The site on this GYD domain-containing protein mixes acidic side chains with nonpolar ones across strands, helices and loops. A binder has to cover the greasy patches without stranding the neighbouring carboxylates, which are costly to take out of water. The binder here is an antibody Fv. All structures and binding effects described are inferred by computation, and none is measured.

Target: MGTYMALVDVTDETVQNVQDLATVWGDLTGDIEALGGELIDAYAILGEHDFVVIFEADGRDGAFQTSVSIERYGLDTQTMEIIPVDDLGGLVQDI

Starting design: VH: QVQLVQSGAEVKKPGASVKVSCKASGYISFFTRIHWVRQAPGQGLEWMGYIIISDGITKYNEKFKGKATMTSDTSASTAYMELSSLRSDDTAVYYCARRVDVFHRGAYWGQGTTVTVSS VL: DIVMTQSPSTLSASVGDRVTITCKASQSIDNKLAWYQQKPGKAPKLLISDASTLQSGVPSRFSGSGSGTEFTLTISSLQPDDFATYFCQQSYPLPWTFGQGTKLEIK

Predicted structure:
């Protein structure tokens, strides 16, 4: 299990308002759990991207499956694994 | 500060039903899950399921399907759990709990609601 | 469902002792293990998350270790306030499952 962050863009013009997006988030909650993961949170953001989505998934394969599932809703993703900053000390000790 | 405040103790007869509440104060995100966990006298803890208060999405432990029904009132920031067809072995303390932060490194628990089922 | 097995069931110790409680999972859970303390009539109190992350406000004499299937909770110098029941919880996958508990009693 890892924690992932997806930068999300709306690419399908049929996803045009807050009501459509509320339905998408509800459906994604169920879809991500069916993959063995969890949709943790989502935020609307300013700048180049439209949303940040945070989710748990079962490793790299789970993260890819989740990103594909999000993209089915007319959304593009850039997905990355995240860790707490305070965990970095443990990682660099072995390098 | 996040707090989970539960309804008071209940005494019921077999065959009755009971509805326990869990009011969340403080910040709740759209995806926040309220989990229900029971503890029978002298026993360990059992996870019963969760509800997302904002949209009412639920997941049940298979053991409690048909026994427990979880609902929510978004405007009151309150989760409910109803237990039906009560039996003496439903006697337990029922807790609500939530995990906190995006890495799920913290938890808040309600104070517990004692449900006693006796003839 | 993942079975969590704790040992010992009861532990008698004196103030100042070092105590260790073990939890075994029936399959790998990576580091998705929490340790709780519970006193009579109280809700469980989270001590440690992700096998080893100490919660804010928990004394540093508490520590956790392990990954995969075997985990330990250590209290390095037992204090009077530490006499309670301790249990582990696996937090992934659902359903959450809990160890049976270890009652820590004064000798």
């Amino acid at each position: 299990m890892g924690t992932y962050m997806a930068l999300v863009d709306v690419t399908d013009e049929t996803v045009q308002n807050v009501q459509d997006l509320a339905t998408v988030w509800g459906d994604l909650t169920g879809d991500i759990e069916a993959l063995g993961g969890e949709l943790i949170d989502a935020y609307a953001i300013l700048g180049e991207h439209d949303f940040v989505v945070i989710f748990e998934a079962d490793g790299r394969d789970g993260a890819f499956q989740t990103s594909v599932s999000i993209e089915r809703y007319g959304l593009d993703t850039q997905t990355m694994e995240i860790i707490p900053v305070d965990d970095l000390g443990g990682l660099v000790q072995d390098i | 500060q996040v707090q989970l405040v539960q309804s008071g103790a209940e005494v019921k007869k077999p065959g009755a039903s009971v509805k326990v509440s869990c009011k969340a104060s403080g910040y709740i995100s759209f995806f926040t899950r309220i989990h229900w966990v029971r503890q029978a006298p002298g026993q360990g803890l059992e996870w019963m399921g969760y509800i997302i208060i904002s949209d009412g999405i639920t997941k049940y432990n298979e053991k409690f399907k048909g026994k427990a029904t979880m609902t929510s009132d978004t405007s009151a920031s309150t989760a409910y759990m109803e237990l039906s067809s009560l039996r003496s072995d439903d006697t337990a303390v029922y807790y609500c709990a939530r995990r906190v932060d995006v890495f799920h490194r913290g938890a808040y628990w309600g104070q517990g609601t004692t449900v006693t089922v006796s003839s | 469902d993942i079975v969590m097995t704790q040992s010992p069931s009861t532990l008698s110790a004196s103030v100042g002792d070092r105590v260790t409680i073990t939890c075994k999972a029936s399959q790998s859970i990576d580091n998705k293990l929490a340790w709780y303390q519970q006193k009579p009539g109280k809700a469980p109190k989270l001590l440690i998350s992700d096998a080893s992350t100490l919660q804010s406000g928990v004394p540093s004499r508490f520590s956790g270790s392990g990954s995969g299937t075997e985990f330990t909770l250590t209290i390095s110098s037992l204090q009077p306030d530490d006499f309670a029941t301790y249990f582990c919880q696996q937090s992934y996958p659902l359903p959450w499952t809990f160890g049976q508990g270890t009652k820590l009693e004064i000798k």

Binder residues carry H: for the heavy chain or L: for the light chain, and unprefixed residues belong to the target. Numbering runs sequentially along each chain.

Trial 1 is H:Phe103Val, which in the model renders the binder far less sticky toward the target. In the starting design, this CDR-H3 phenylalanine rests against Thr3, Ile82, Ile83 and Pro84. With valine, no reliable binding pose emerges. A short, branched side chain probably cannot span the largely nonpolar patch that the ring covers.

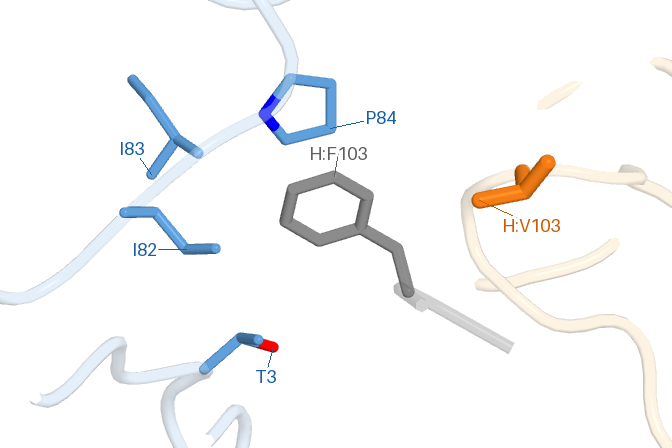
H:Phe103Val laid onto the earlier design's pose, with the old side chain gray, the new one orange, and target residues Thr3, Ile82, Ile83 and Pro84 blue. The close-ups each come from a single predicted structure, whose polar contacts are dashed; some don't hold up in repeat predictions, and the text doesn't count them.

Carrying H:Ser29Lys/H:Lys59Asn in trial 2, the binder is expected to attach less firmly than the starting design. H:Ser29 in CDR-H1 hydrogen-bonds to Asp41, while H:Lys59 in CDR-H2 only grazes Glu33. The variant cannot be placed with confidence. Lysine beside an aspartate looks attractive on charge alone, but its length may be hard to accommodate, and the other mutation removes a positive charge near Glu33. Either could be responsible.

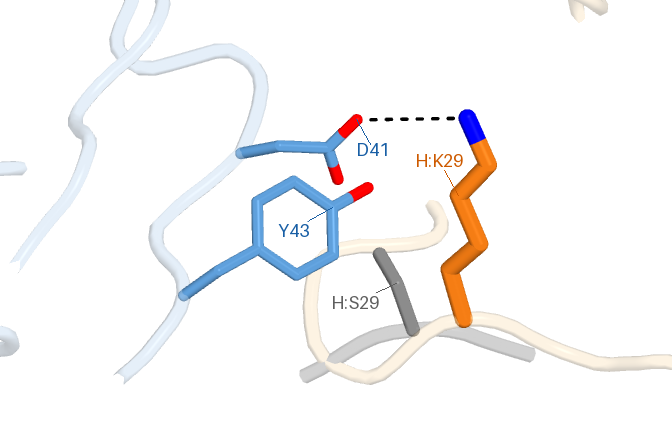
H:Ser29Lys with target residues Asp41 and Tyr43.

In trial 3, the binder bearing H:Phe103Tyr/L:Asp30Gly is predicted to stick far worse than the starting design. Tyrosine adds a hydroxyl to the ring that lies on Thr3 and Ile82 through Pro84. Glycine removes the CDR-L1 side chain that hydrogen-bonds to the backbone of Met1. Burying a polar group and losing that bond are both plausible costs, but with no dependable pose and both mutations made together, they cannot be separated.

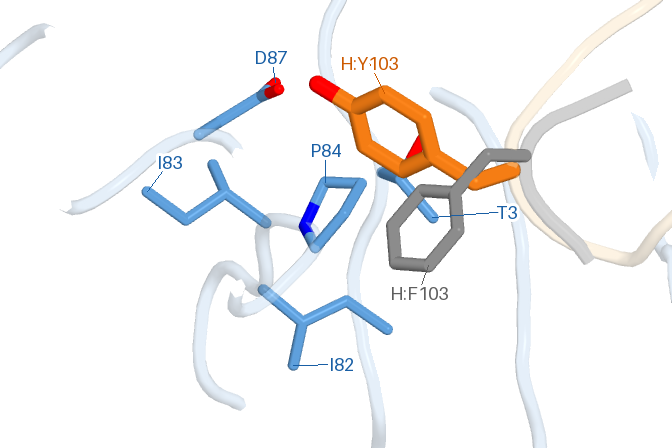
H:Phe103Tyr with target residues Thr3, Ile82, Ile83, Pro84 and Asp87.

Trial 4, L:Asp30Leu, likely disfavors complex formation, according to the prediction. Leucine is branched much like aspartate, but its side chain cannot accept the hydrogen bond from the Met1 backbone. The variant's placement is uncertain, so it is only an inference that this polar contact helps seat the light chain at the target's N-terminus. The starting design remains the best design so far.

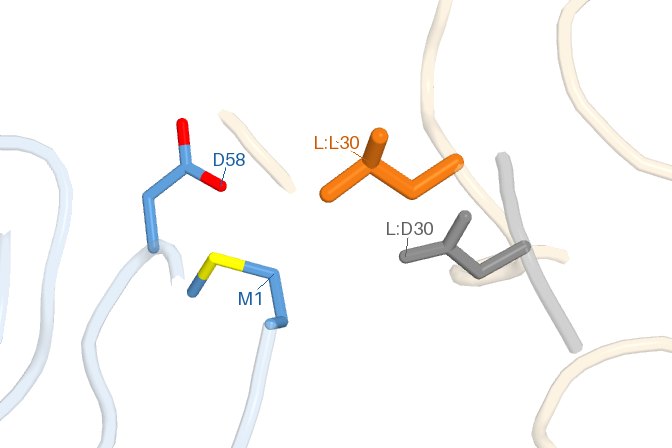
L:Asp30Leu with target residues Met1 and Asp58.

In trial 5, H:Asp55Leu renders the modelled binder stickier toward the target. The CDR-H2 aspartate has no lasting contact, and the leucine just brushes Ala22. So faint a contact hardly explains the gain. It may help to shed a negative charge when facing an acidic protein, and to offer a modest nonpolar surface in its place. H:Leu55 is carried forward.

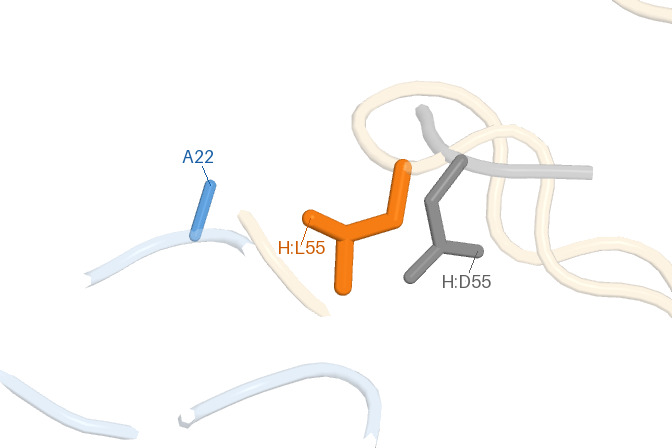
H:Asp55Leu with target residue Ala22.

With H:Arg33Tyr/H:Phe103Met added in trial 6, the binder is expected to attach far less firmly. H:Arg33 in CDR-H1 lies against Glu38, forms a salt bridge with it and hydrogen-bonds to the backbone of Leu39. Tyrosine cannot supply that charge. Methionine keeps H:103 nonpolar but replaces the flat ring on the Pro84 patch with a flexible chain. No convincing pose results, and the loss could stem from either site or both.

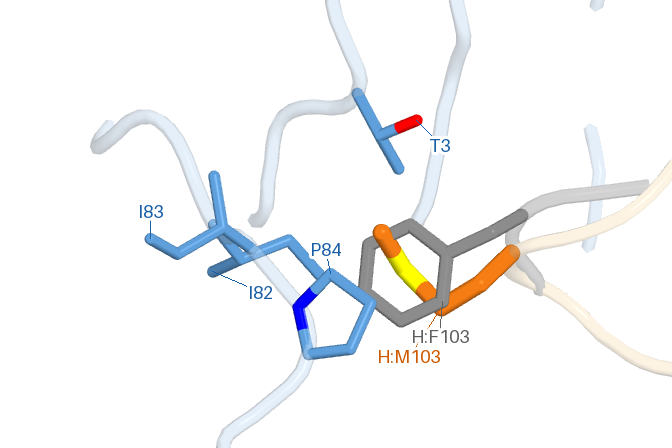
H:Phe103Met with target residues Thr3, Ile82, Ile83 and Pro84.

In trial 7, the binder bearing H:Ser29Gly is computed to stick better than the best design so far. The serine's hydrogen bond to Asp41 disappears, and glycine scarcely reaches that residue. Its CDR-H1 neighbours take over: H:Tyr27 and the backbone of H:Phe30 now hydrogen-bond to Asp41, and H:Phe30 settles against Ala42. Having no side chain, glycine probably gives the loop the room or backbone freedom to fit along this strand. H:Gly29 is kept alongside H:Leu55.

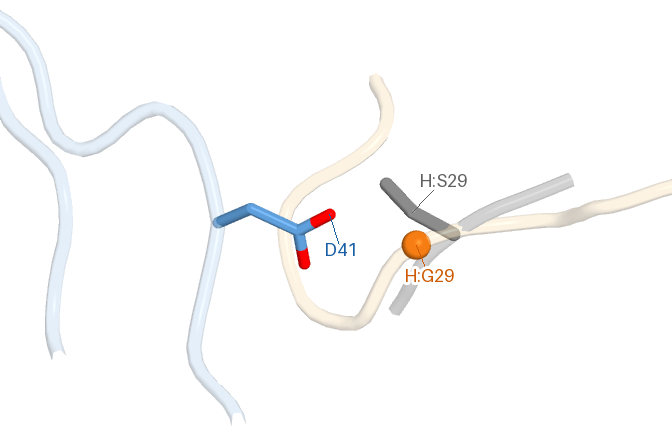
H:Ser29Gly with target residue Asp41.

Trial 8, H:Tyr50Leu/H:Leu55Tyr, is predicted to strongly disfavor complex formation. H:Tyr50 in CDR-H2 both leans on Glu33 and hydrogen-bonds to it, and leucine has no hydroxyl to continue that bond. At H:55, a bulky ring replaces a leucine that now skims Trp25. The variant has no trustworthy pose, leaving open whether the lost bond or the added bulk matters more.

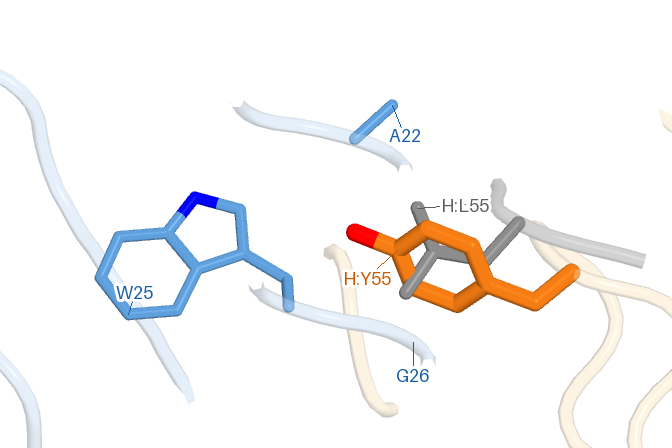
H:Leu55Tyr with target residues Ala22, Trp25 and Gly26.

In trial 9, H:Thr32Asn/H:Phe103Glu renders the modelled binder far less sticky. H:32 in CDR-H1 makes only glancing contact with Ile40, before and after. Glutamate at H:103 hydrogen-bonds to Thr3 and still meets Thr3 and Pro84, but gives up Ile82 and Ile83, while H:His104 comes off Ile40. Closer contact of H:Leu55 with Ala22 and Trp25, and a new salt bridge from H:Arg99 to Glu56, do not make up the difference. A carboxylate on a nonpolar patch is the likelier cause, though it is not tested alone.

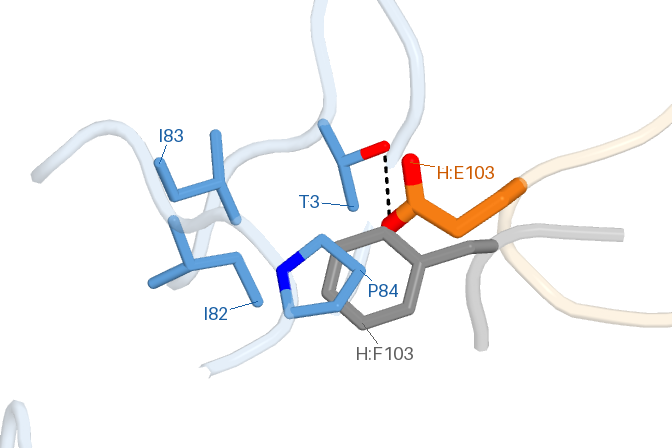
H:Phe103Glu with target residues Thr3, Ile82, Ile83 and Pro84.

Carrying L:Tyr92Arg/L:Leu94Tyr in trial 10, the binder is expected to attach more firmly. Both positions are in CDR-L3. Arginine at L:92 no longer lies against Gly36, but keeps the hydrogen bond to its backbone and the contact with Met1. At L:94, where leucine hardly reaches Glu33, tyrosine rests on it and hydrogen-bonds to Glu38. Meanwhile, H:Arg33 loses its salt bridge to Glu38, and L:Asp30 comes near the like-charged Asp58. The added positive charge, the new tyrosine contacts or both may outweigh these costs. The pair joins the best design so far.

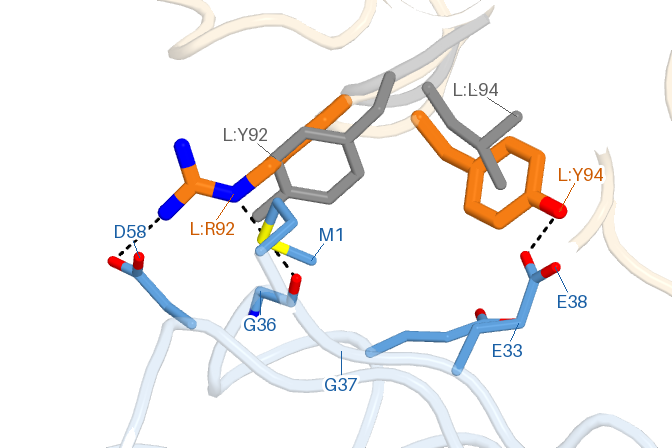
L:Tyr92Arg/L:Leu94Tyr with target residues Met1, Glu33, Gly36, Gly37, Glu38 and Asp58.

In trial 11, the binder bearing H:Leu55Phe is predicted to stick worse than the best design so far. Phenylalanine presses on Ala22 and Trp25, where leucine only grazes Trp25, and L:Tyr94 gains packing against Glu38. CDR-H1 loosens, however: H:Tyr27 loses its packing on Asp41 and its hydrogen bond to Tyr43, and H:Phe30 leaves Ala42. The larger ring seems to gain local contact by shifting the neighbouring loop, so leucine stays.

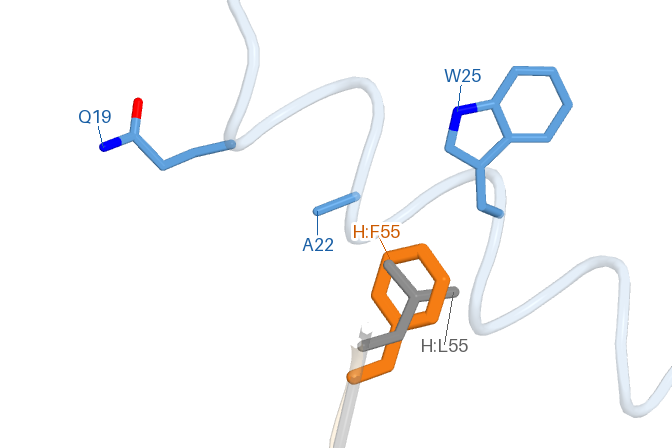
H:Leu55Phe with target residues Gln19, Ala22 and Trp25.

Trial 12, H:Gly29His, is computed to disfavor complex formation. Histidine lies against Asp41 and hydrogen-bonds to it, far more contact than glycine makes, and L:Tyr94 again closes on Glu38. But H:Tyr27 loses its hold on Asp41 and its hydrogen bond to Tyr43. As with serine, a side chain at H:29 appears to compete with the tyrosine for Asp41, and the direct bond is a poor trade. Glycine stays.

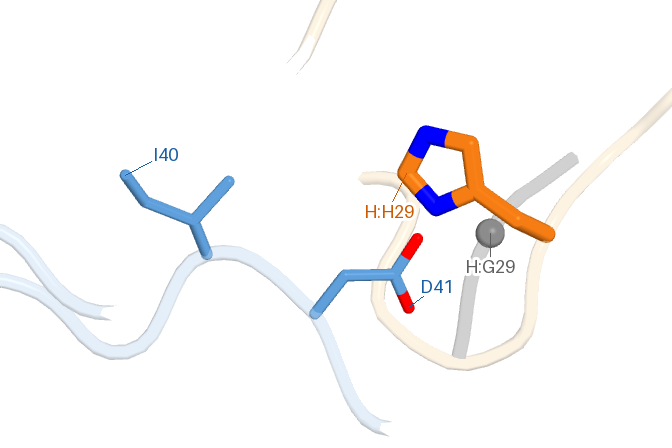
H:Gly29His with target residues Ile40 and Asp41.

In trial 13, L:Tyr94Val leaves the modelled binder about as sticky as before. Valine makes only slight contact with Glu33 and drops the tyrosine's hydrogen bond to Glu38, while H:Arg33 regains its salt bridge there. Glu38 seems to be served about equally by either partner. This hints that L:Arg92 contributes to the gain in trial 10, although it is never introduced alone. The best design so far retains L:Tyr94.

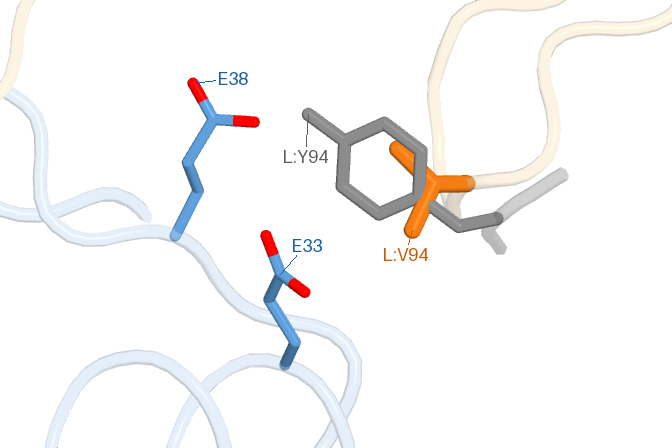
L:Tyr94Val with target residues Glu33 and Glu38.

With H:Ile57Leu in trial 14, the binder is expected to attach with roughly equal firmness. The CDR-H2 isoleucine sits against Gly26, whereas leucine meets Thr29, about a turn along the same helix. One small packing contact apparently substitutes for another, as is reasonable for side chains of the same size and character. H:Ile57 is retained.

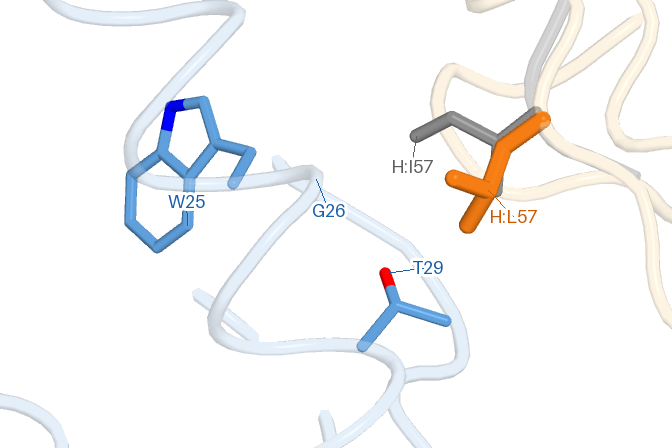
H:Ile57Leu with target residues Trp25, Gly26 and Thr29.

In trial 15, the binder bearing H:Phe31Trp/H:Leu55Ser is predicted to stick far worse than the best design so far. H:Phe31 in CDR-H1 nestles between Trp25 and the strand from Leu39 to Ala42. Tryptophan keeps most of these contacts and adds a hydrogen bond to Thr29, but loses Ile40. Serine at H:55 gives up leucine's light touch on Trp25, and H:Tyr27 loses its grip on Asp41 and its bond to Tyr43. The larger indole may displace CDR-H1, though the serine could share the blame.

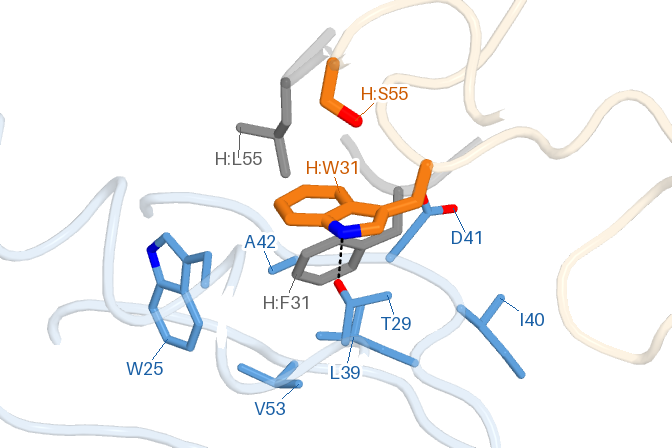
H:Phe31Trp/H:Leu55Ser with target residues Trp25, Thr29, Leu39 to Ala42, and Val53.

The best design overall is the one from trial 10, which carries H:Ser29Gly/H:Asp55Leu/L:Tyr92Arg/L:Leu94Tyr. It is predicted to bind far better than the starting design, with moderate confidence in the modelled interface.

Final design: VH: QVQLVQSGAEVKKPGASVKVSCKASGYIGFFTRIHWVRQAPGQGLEWMGYIIISLGITKYNEKFKGKATMTSDTSASTAYMELSSLRSDDTAVYYCARRVDVFHRGAYWGQGTTVTVSS VL: DIVMTQSPSTLSASVGDRVTITCKASQSIDNKLAWYQQKPGKAPKLLISDASTLQSGVPSRFSGSGSGTEFTLTISSLQPDDFATYFCQQSRPYPWTFGQGTKLEIK

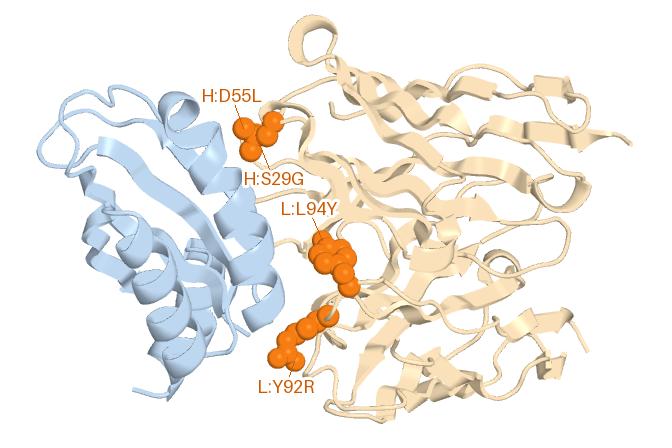
The whole final complex, with the target pale blue, the binder pale orange, and the side chains that differ from the start as orange spheres.

The predictions favor a binder with a phenylalanine on each main nonpolar patch: H:Phe103 against Thr3 and Ile82 through Pro84, and H:Phe31 between Trp25 and the Leu39 strand. Every variant that replaces either ring fares far worse, although only H:Phe103Val isolates the effect. Around these rings, the modelled carboxylates meet positive charges and hydrogen-bond donors. Glu33 pairs with H:Arg33, H:Tyr50 and H:Lys59, and Glu38 with H:Arg99, H:His104 and L:Tyr94. H:Arg105 meets Asp87, and L:Lys32 meets Glu56. Polar side chains also hold the target's backbone, L:Asp30 at Met1 and L:Arg92 at Gly36.

At the edges, the predictions favor glycine at H:29, which appears to let H:Tyr27 and H:Phe30 engage Asp41 through Tyr43, and a medium-sized nonpolar residue, leucine, at H:55. H:57 accepts isoleucine or leucine, and L:94 tyrosine or valine. They argue against shrinking H:103 or making it polar, putting a nonpolar side chain at L:30, and adding bulk at H:29, H:55 or possibly H:31, where a new local contact comes with a looser CDR-H1.